Side-chain changes in a minibinder against a DsbD domain protein

The target is the thiol:disulfide interchange protein DsbD N-terminal domain-containing protein from Pseudovibrio.

Target sequence: MAILAVSLSSPAVADLAIGTEWQRMEGGAVRLIRASTAEPDGTYKAGLEFKLEPGWHTYWRYPGEAGIPTEATFSGSTNLADAELLFPAPKRYSDGFSTSLVYKDRVVLPLVLQRESANRTAVVNMTVSFGVCQHICIPAEQQLSLVLPRTGAADPDADAIINSAFASLPARTTDEAGPFSKVEIVEGEAKPVLAIAAAVSAPQDAVDLFVEGPAGSYNGVPELVEMDQNTAHWHLPLTGFPRSQDGLDLTLTLVTPNGSVEHKTHIPLPDEVKKKS

Starting minibinder sequence: MTKEEKAEKVYKKLKKKYPDVIKLMSAWAKFPIPKRLVKKQLKVLAKLAAEKYGFSKKREKKLLKELKKAFLALAKKSGDYSEEEIEEILKDV

This is the structural model for those sequences.
């Protein structure tokens, strides 16, 4: 057998690669892929692609009550000013012990890369930490290195994968333009809850809602409590949210058949809720 | 005998008798994972092992206590968890 195959993977060949080799782990594989070329504004689009075996899942950035959040760092990159990993809407998953927010089968997490200089080659060195789970979650860490060339070769299949991943991201909305009509703490019969209402044009089994609290929160997932013709209503216990005098910063992700939306908001905490701290 | 020495003895015993169980738990000790997940997974692992090996509920509870000790031994060896984190993980389990 010729050893020549190893030397053919030299840096010059890697400079042309559209993606990394698949990095295998228990339950699946992951790779980093890039778009053929940078965007007109100089941004470079890429994707972190997971290929999971049947029955295995990985987590959203906010995994729910108990899970391993997917996180990335980019130490050791060259000519890279900023990097942001983005997350398509997850699915609700219950294993009989807890509810988690997950991805199954195939998923591509969009990645937005800002080069320090668009006139030079960049190298992305990504360390991604995540969990892969069937019945028990196994933490994993992968290092992925990919060159962002000044001039790339066309690769329509990679471009389609990345464009599809970016198209799947939740649309960001505002209070004035979004579907949410109520986000507030209400006095429940036994204890206060976070009440959320949103306009939906879909049956109740086709909608879902996820709530992220501030860093360190471990809140559960909302429960749908009422669906009238055009409005869905959810309640979420306050367990796992901090009791800050400054209120709560929340990110809401609404999933419908027509797409997903993401809405960031701030709500005050009533005085009676603050007293517990 | 110290708490750490007792934990090491339990770890070695479980590794010899139930190496599949210890292999899964060893991954958690290598990487810091959320403490709530560690608590959940110790309970799940005890239940799955009990199903696999036909343990009674009483033996399952005993296994959970042994898994806590084995986790302490693994976490101390790895150095990836602080003493405070280990104490917090094991406090309610």
């Amino acid at each position: 057998m010729a050893i020549l195959a190893v030397s053919l993977s030299s840096p010059a060949v890697a400079d042309l690669a559209i993606g990394t080799e698949w990095q295998r782990m228990e339950g699946g594989a992951v790779r980093l892929i890039r778009a053929s070329t940078a965007e007109p504004d100089g941004t470079y689009k890429a994707g972190l692609e997971f290929k999971l075996e049947p029955g295995w899942h990985t987590y959203w950035r906010y995994p729910g009550e108990a899970g391993i959040p997917t996180e990335a760092t980019f130490s050791g990159s060259t000519n890279l000013a900023d990097a942001e990993l983005l997350f398509p809407a997850p699915k609700r998953y219950s294993d009989g012990f807890s509810t988690s927010l997950v991805y199954k089968d195939r998923v591509v997490l969009p990645l937005v890369l800002q080069r320090e200089s668009a006139n030079r080659t960049a190298v992305v060195n990504m360390t991604v930490s995540f969990g892969v789970c069937q019945h028990i979650c196994i933490p994993a860490e992968q290092q992925l290195s990919l060159v962002l060339p000044r001039t790339g070769a066309a690769d329509p299949d990679a471009d389609a994968i990345i464009n599809s991943a970016f198209a799947s991201l939740p649309a960001r909305t505002t209070d004035e333009a979004g579907p949410f009509s109520k986000v507030e703490i209400v006095e429940g019969e036994a204890k206060p809850v976070l009440a959320i209402a949103a306009a939906v044009s879909a049956p109740q089994d086709a909608v879902d809602l996820f709530v992220e609290g501030p860093a360190g929160s471990y809140n559960g997932v909302p429960e749908l409590v009422e669906m009238d013709q055009n409005t869905a209503h959810w309640h979420l216990p306050l367990t796992g949210f901090p009791r800050s005098q400054d209120g709560l910063d929340l990110t809401l992700t609404l999933v419908t058949p027509n797409g997903s939306v993401e809405h960031k908001t701030h709500i005050p905490l009533p005085d009676e809720v603050k007293k517990k701290s | 005998m110290t708490k750490e020495e007792k934990a090491e003895k339990v770890y070695k015993k479980l590794k010899k008798k139930y190496p599949d169980v210890i292999k899964l738990m060893s991954a958690w000790a290598k990487f810091p994972i959320p403490k709530r997940l560690v608590k959940k997974q110790l309970k799940v692992l005890a239940k799955l092992a009990a199903e696999k090996y036909g343990f009674s509920k009483k033996r399952e509870k005993k296994l959970l206590k042994e898994l806590k000790k084995a986790f302490l031994a693994l976490a101390k060896k790895s150095g990836d968890y602080s003493e405070e984190e280990i104490e917090e993980i094991l406090k309610d389990v």

All structures and binding outcomes here are computed predictions, and none is an experimental measurement.

The first candidate makes the binder changes V44L and K47D, and it scores below the starting design. V44, on the binder's third helix, rests against target I136, while K47 has no steady partner. The changed binder cannot be placed reliably, so contacts do not show whether added bulk or reversed charge is responsible. The start remains the working design.

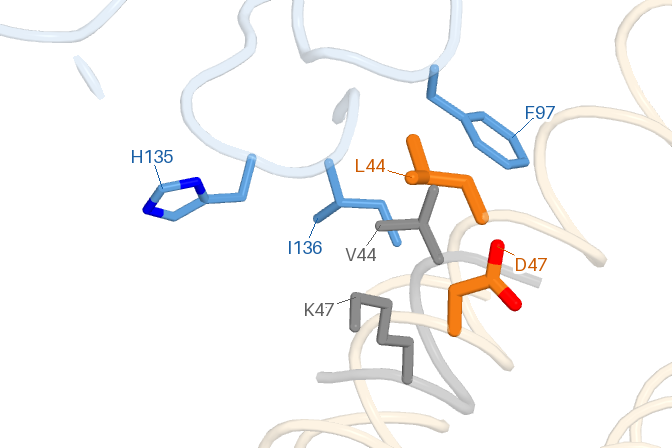
V44L and K47D are shown with target F97, H135 and I136, with old side chains gray, new ones orange and target residues blue. The close-ups each come from a single predicted structure, whose polar contacts are dashed; the description keeps to bonds found in a majority of the models.

With L24D, A27L and K43R together, predicted affinity is much higher. On the binder's second helix, L24 only grazes target I138, whereas D24 lies against target I136. Position 27 trades alanine's contact with target P139 for leucine's with I138. On the third helix, R43 reaches target F97 where lysine had no lasting contact, and binder L37 gains target C137. Better coverage of these nonpolar side chains may explain the gain, though no single change can claim it. All three enter the working design.

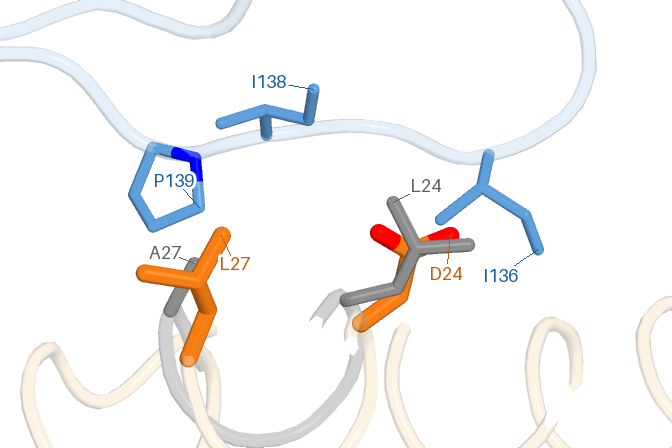
A27L and L24D appear beside target I136, I138 and P139.

Combining R36K and L48F has a strongly negative predicted effect. On the third helix, R36 packs against target Y218 and hydrogen-bonds to it, while L48 just brushes target H135 and I136. Lysine keeps the charge but lacks arginine's flat guanidinium group, which might matter beside a tyrosine. With no dependable model of the new complex, that remains a guess. Neither change is kept.

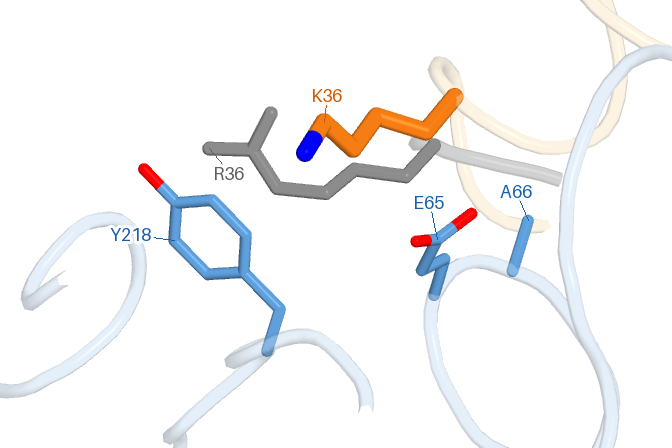
R36K is drawn with target E65, A66 and Y218.

The candidate carrying P34M and L45R scores far below the working design. In the binder's loop, P34 skims target G67 and I68, whereas methionine lies against P63, A66 and G67. R45 retains leucine's contact with target I136 but brings a charge to a nonpolar partner. Elsewhere, binder W28 shifts from target I136 to P139, and binder R43 and V44 lose target F97. Target E26 gains a salt bridge with binder K23 but also sits near the like-charged binder D24. The new contacts seem to come at the cost of better ones.

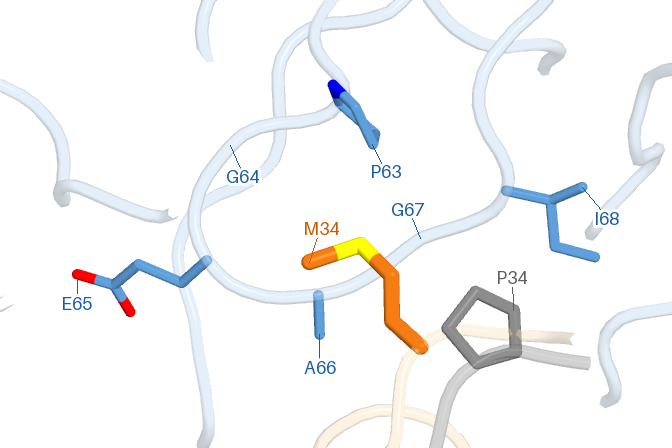
P34M is shown along the target stretch from P63 to I68.

Predicted affinity is much lower with P34Q and Q41L. Binder P34 makes only light contact, but Q41, on the third helix, sits against target I136 and C137 and hydrogen-bonds to the C137 backbone. Leucine's side chain cannot form that bond. This is a plausible cost, although the candidate's placement is uncertain and losing proline may also loosen the loop.

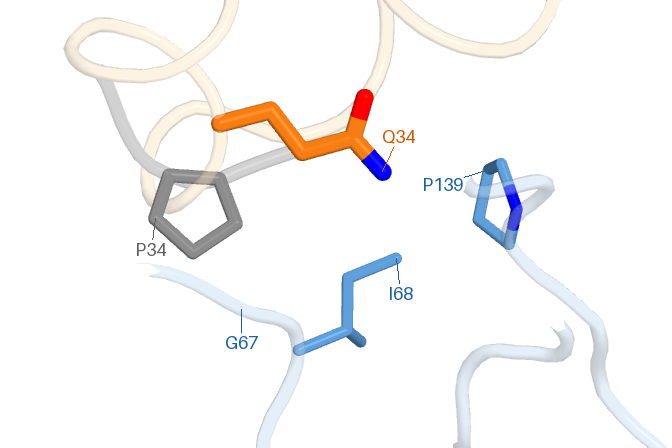
P34Q appears with target G67, I68 and P139.

For P32G, Q41Y and V44W, the predicted effect is large and negative. Loop residue P32 has no steady target contact, Q41 bonds to the target C137 backbone, and V44 now meets target F97 and I136. No trustworthy arrangement emerges for this candidate. Two large aromatic rings may crowd the site, and glycine may add unhelpful flexibility.

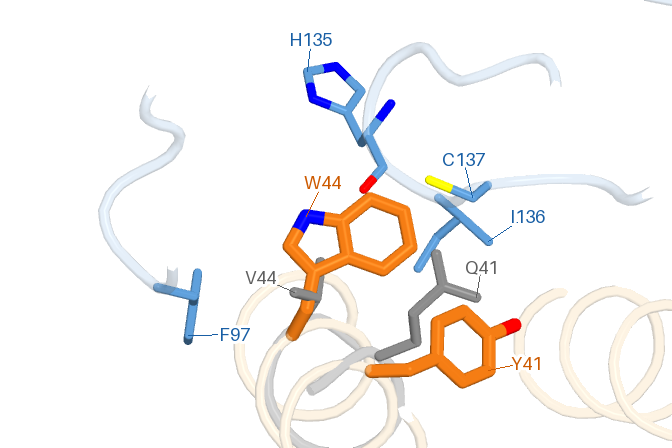
V44W and Q41Y are laid onto the working design's pose, beside target F97, H135, I136 and C137.

L37Y with V44A scores far below the working design. L37, on the third helix, nestles among target A66, G67, I68 and C137. Tyrosine may be too large there, while alanine may be too short to replace valine against target F97 and I136. Both ideas rest on the old contacts, since the new complex is not modelled with confidence.

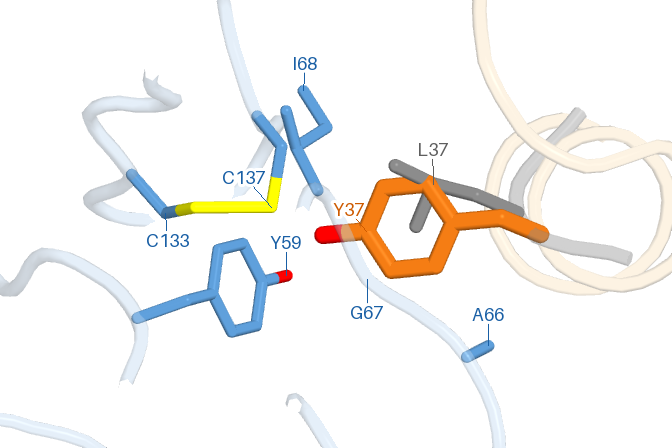
L37Y is overlaid on the working design's pose, among target residues including A66, G67, I68 and C137.

Pairing L48F with D80N gives higher predicted affinity. Where leucine made only glancing contact, F48 settles against target H135, and binder D24 gains a hydrogen bond to the same histidine. Loop position 80 has no steady target contact before or after. The broad aromatic ring is therefore the likelier contributor, although it is not tested alone. The result also suggests that R36K was the liability in the earlier pairing with L48F. Both L48F and D80N are carried forward.

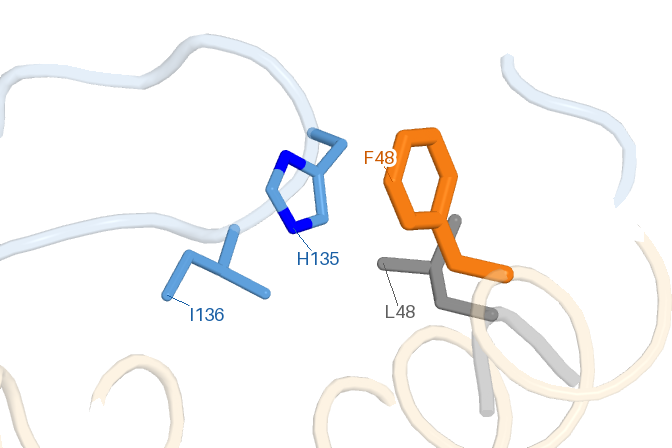
L48F is shown next to target H135 and I136.

F31L and K40P have a strongly negative predicted effect. Loop residue F31 covers target P139. K40, on the third helix, lies along target A66 and F97, forms a salt bridge with D95 and hydrogen-bonds to S98. Proline can supply neither polar interaction and tends to disrupt helices, which may be why no convincing bound structure is found.

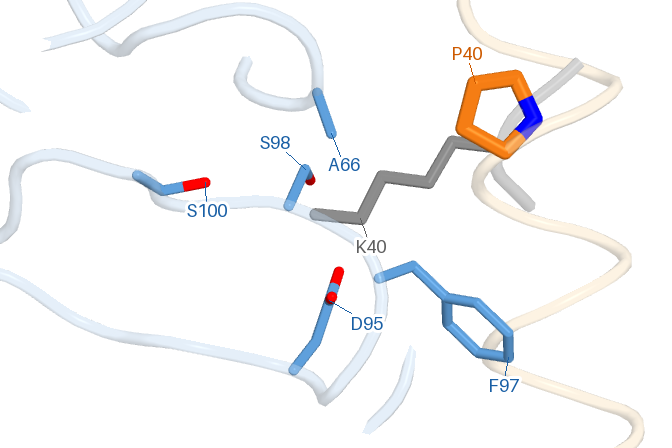
K40P is drawn with target A66, D95, F97, S98 and S100.

With R36N, L37V and F48Y, predicted affinity is much lower. N36 keeps the hydrogen bond that arginine now makes to the target E65 backbone, but loses target Y218. The shorter V37 touches target A66 and G67 and no longer reaches I68 or C137. Y48 stays on target H135, though binder D24 loses its bond there. Binder W28 gains a bond to the target C137 backbone, and binder K40 gains packing against target S98, but these apparently do not offset the losses.

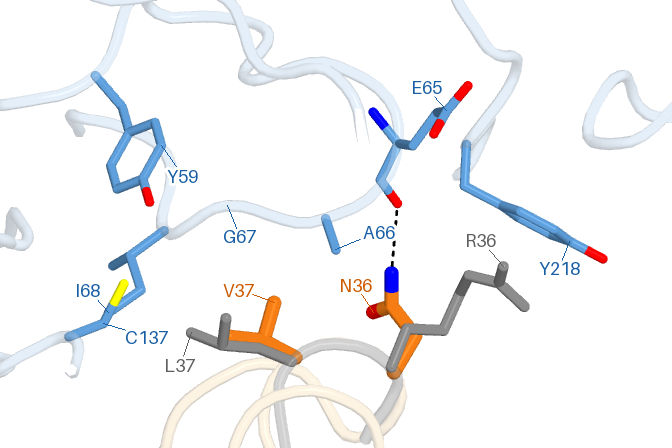
L37V and R36N appear among target residues including E65, I68, C137 and Y218.

A candidate with F31L and R36W scores far below the working design. It replaces the ring lying on target P139 and the arginine contacting target E65 and Y218. Its position on the target is unresolved, so the cause is unclear. F31L has now appeared in two losing candidates, which hints that phenylalanine suits P139, as aromatic rings often suit proline.

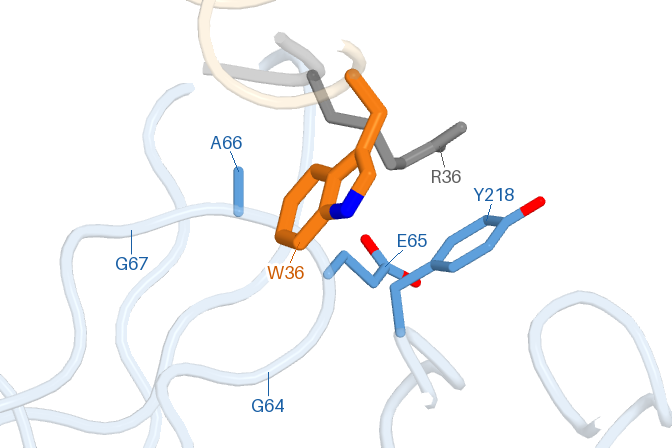
R36W is shown with target G64, E65, A66, G67 and Y218.

The predicted effect of K40M with F48V is negative. Methionine resembles lysine in length but has no charge. It gives up the salt bridge to target D95 and the hydrogen bond to S98, and only grazes these residues and F97. V48 hardly reaches target H135, which also loses its bond to binder D24. New hydrogen bonds from binder W28 and Q41 to the target backbone, at C137 and H135 respectively, seem insufficient to compensate.

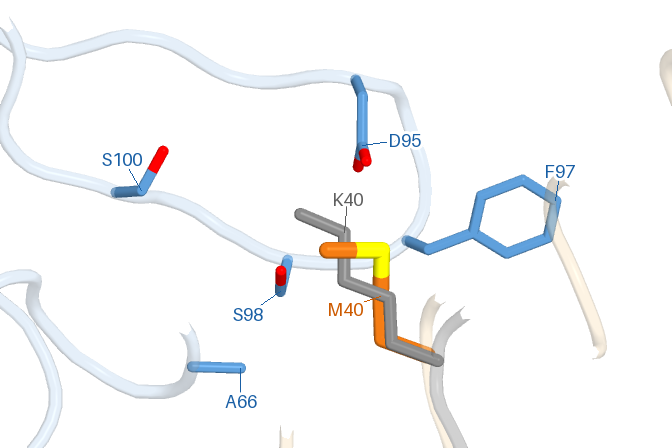
K40M appears beside target A66, D95, F97, S98 and S100.

L27D, V44F and F48M together give much lower predicted affinity. D27 nearly loses target I138, which leucine covered, and M48 has no steady contact in place of the ring on target H135. Binder D24 also loses its bond to that histidine. F44 adds target I136 to valine's current partners, F97 and H135, but the weakened contacts elsewhere may outweigh this.

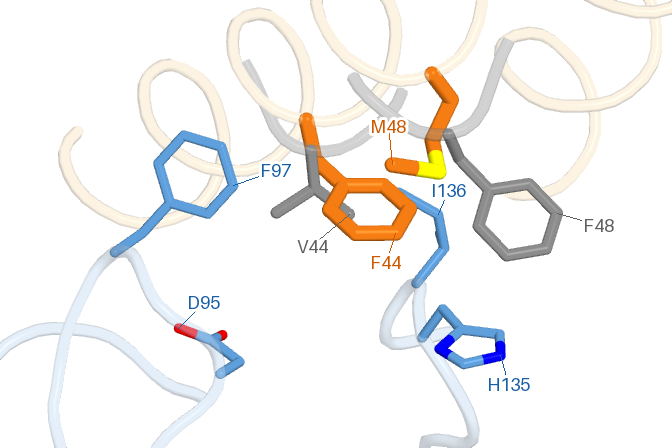
V44F and F48M are drawn with target D95, F97, H135 and I136.

I33R with Q41E scores far below the working design. In the loop, R33 keeps isoleucine's contact with target P139 and adds a hydrogen bond to the C137 backbone. E41 retains target I136 and a bond to that backbone, but stops packing against C137. The hydrogen bonds from binder D24 to target H135 and from binder K40 to target S98 disappear. These shifts hardly explain so large a drop, and partly burying two new charges may contribute.

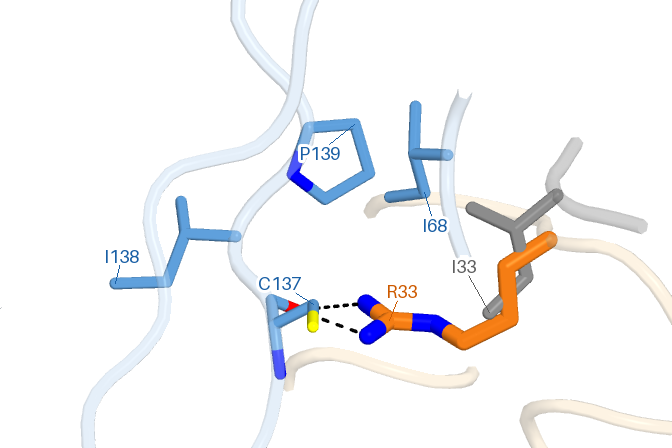
I33R is shown with target I68, C137, I138 and P139.

For R36Q and V38A, the predicted effect is positive. Q36 gives up arginine's bond to the target E65 backbone, keeps target Y218 and adds packing against A66. Position 38, also on the third helix, has no steady target contact as either valine or alanine. Binder D24 loses its bond to target H135, so neither that bond nor a positive charge at binder position 36 appears essential. The contacts do not settle which change helps, and both are kept.

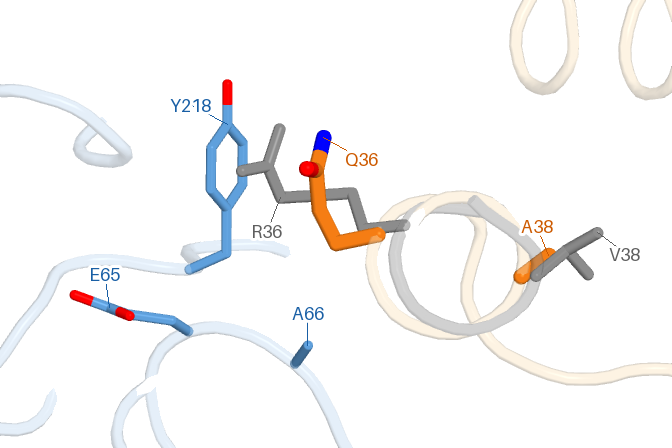
R36Q and V38A appear with target E65, A66 and Y218.

This candidate is the best overall. It carries L24D, A27L, R36Q, V38A, K43R, L48F and D80N, scores far above the start, and has a confidently predicted interface.

Final sequence: MTKEEKAEKVYKKLKKKYPDVIKDMSLWAKFPIPKQLAKKQLRVLAKFAAEKYGFSKKREKKLLKELKKAFLALAKKSGNYSEEEIEEILKDV

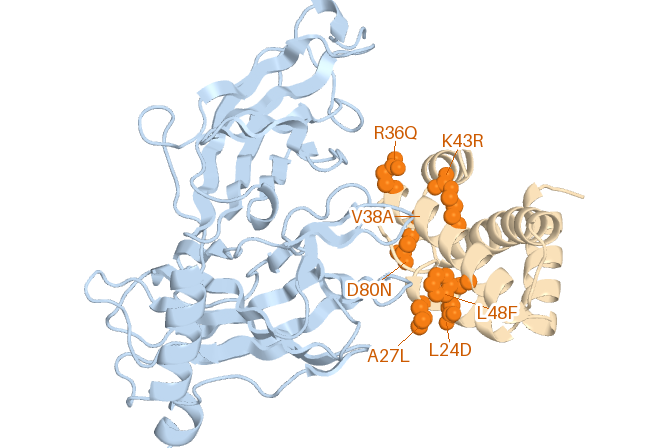
The whole final complex is shown with the target pale blue, the binder pale orange and the side chains that differ from the start as orange spheres.

The predictions favor a largely nonpolar binder surface along the target stretch from H135 to P139. Binder F48 meets target H135, binder W28, V44 and L45 surround target I136, binder L27 covers target I138, and binder F31 and I33 cover target P139. Leucine at binder position 37 spans target A66 to I68 and C137. Two polar residues appear to anchor this surface: binder Q41 bonds to the target C137 backbone, and binder K40 engages target D95 and S98. At the edges, the long side chains of binder R43 and K47 lie against target F97, and the neutral binder Q36 meets target A66 and Y218.

Because changes always came in groups, the cautions are inferences. The predictions disfavor replacing binder K40, Q41 or F31, making L37 or V44 larger or smaller, and putting charges at the nonpolar binder positions 27, 33 and 45. They tend to favor added packing when the established core of the interface stays in place.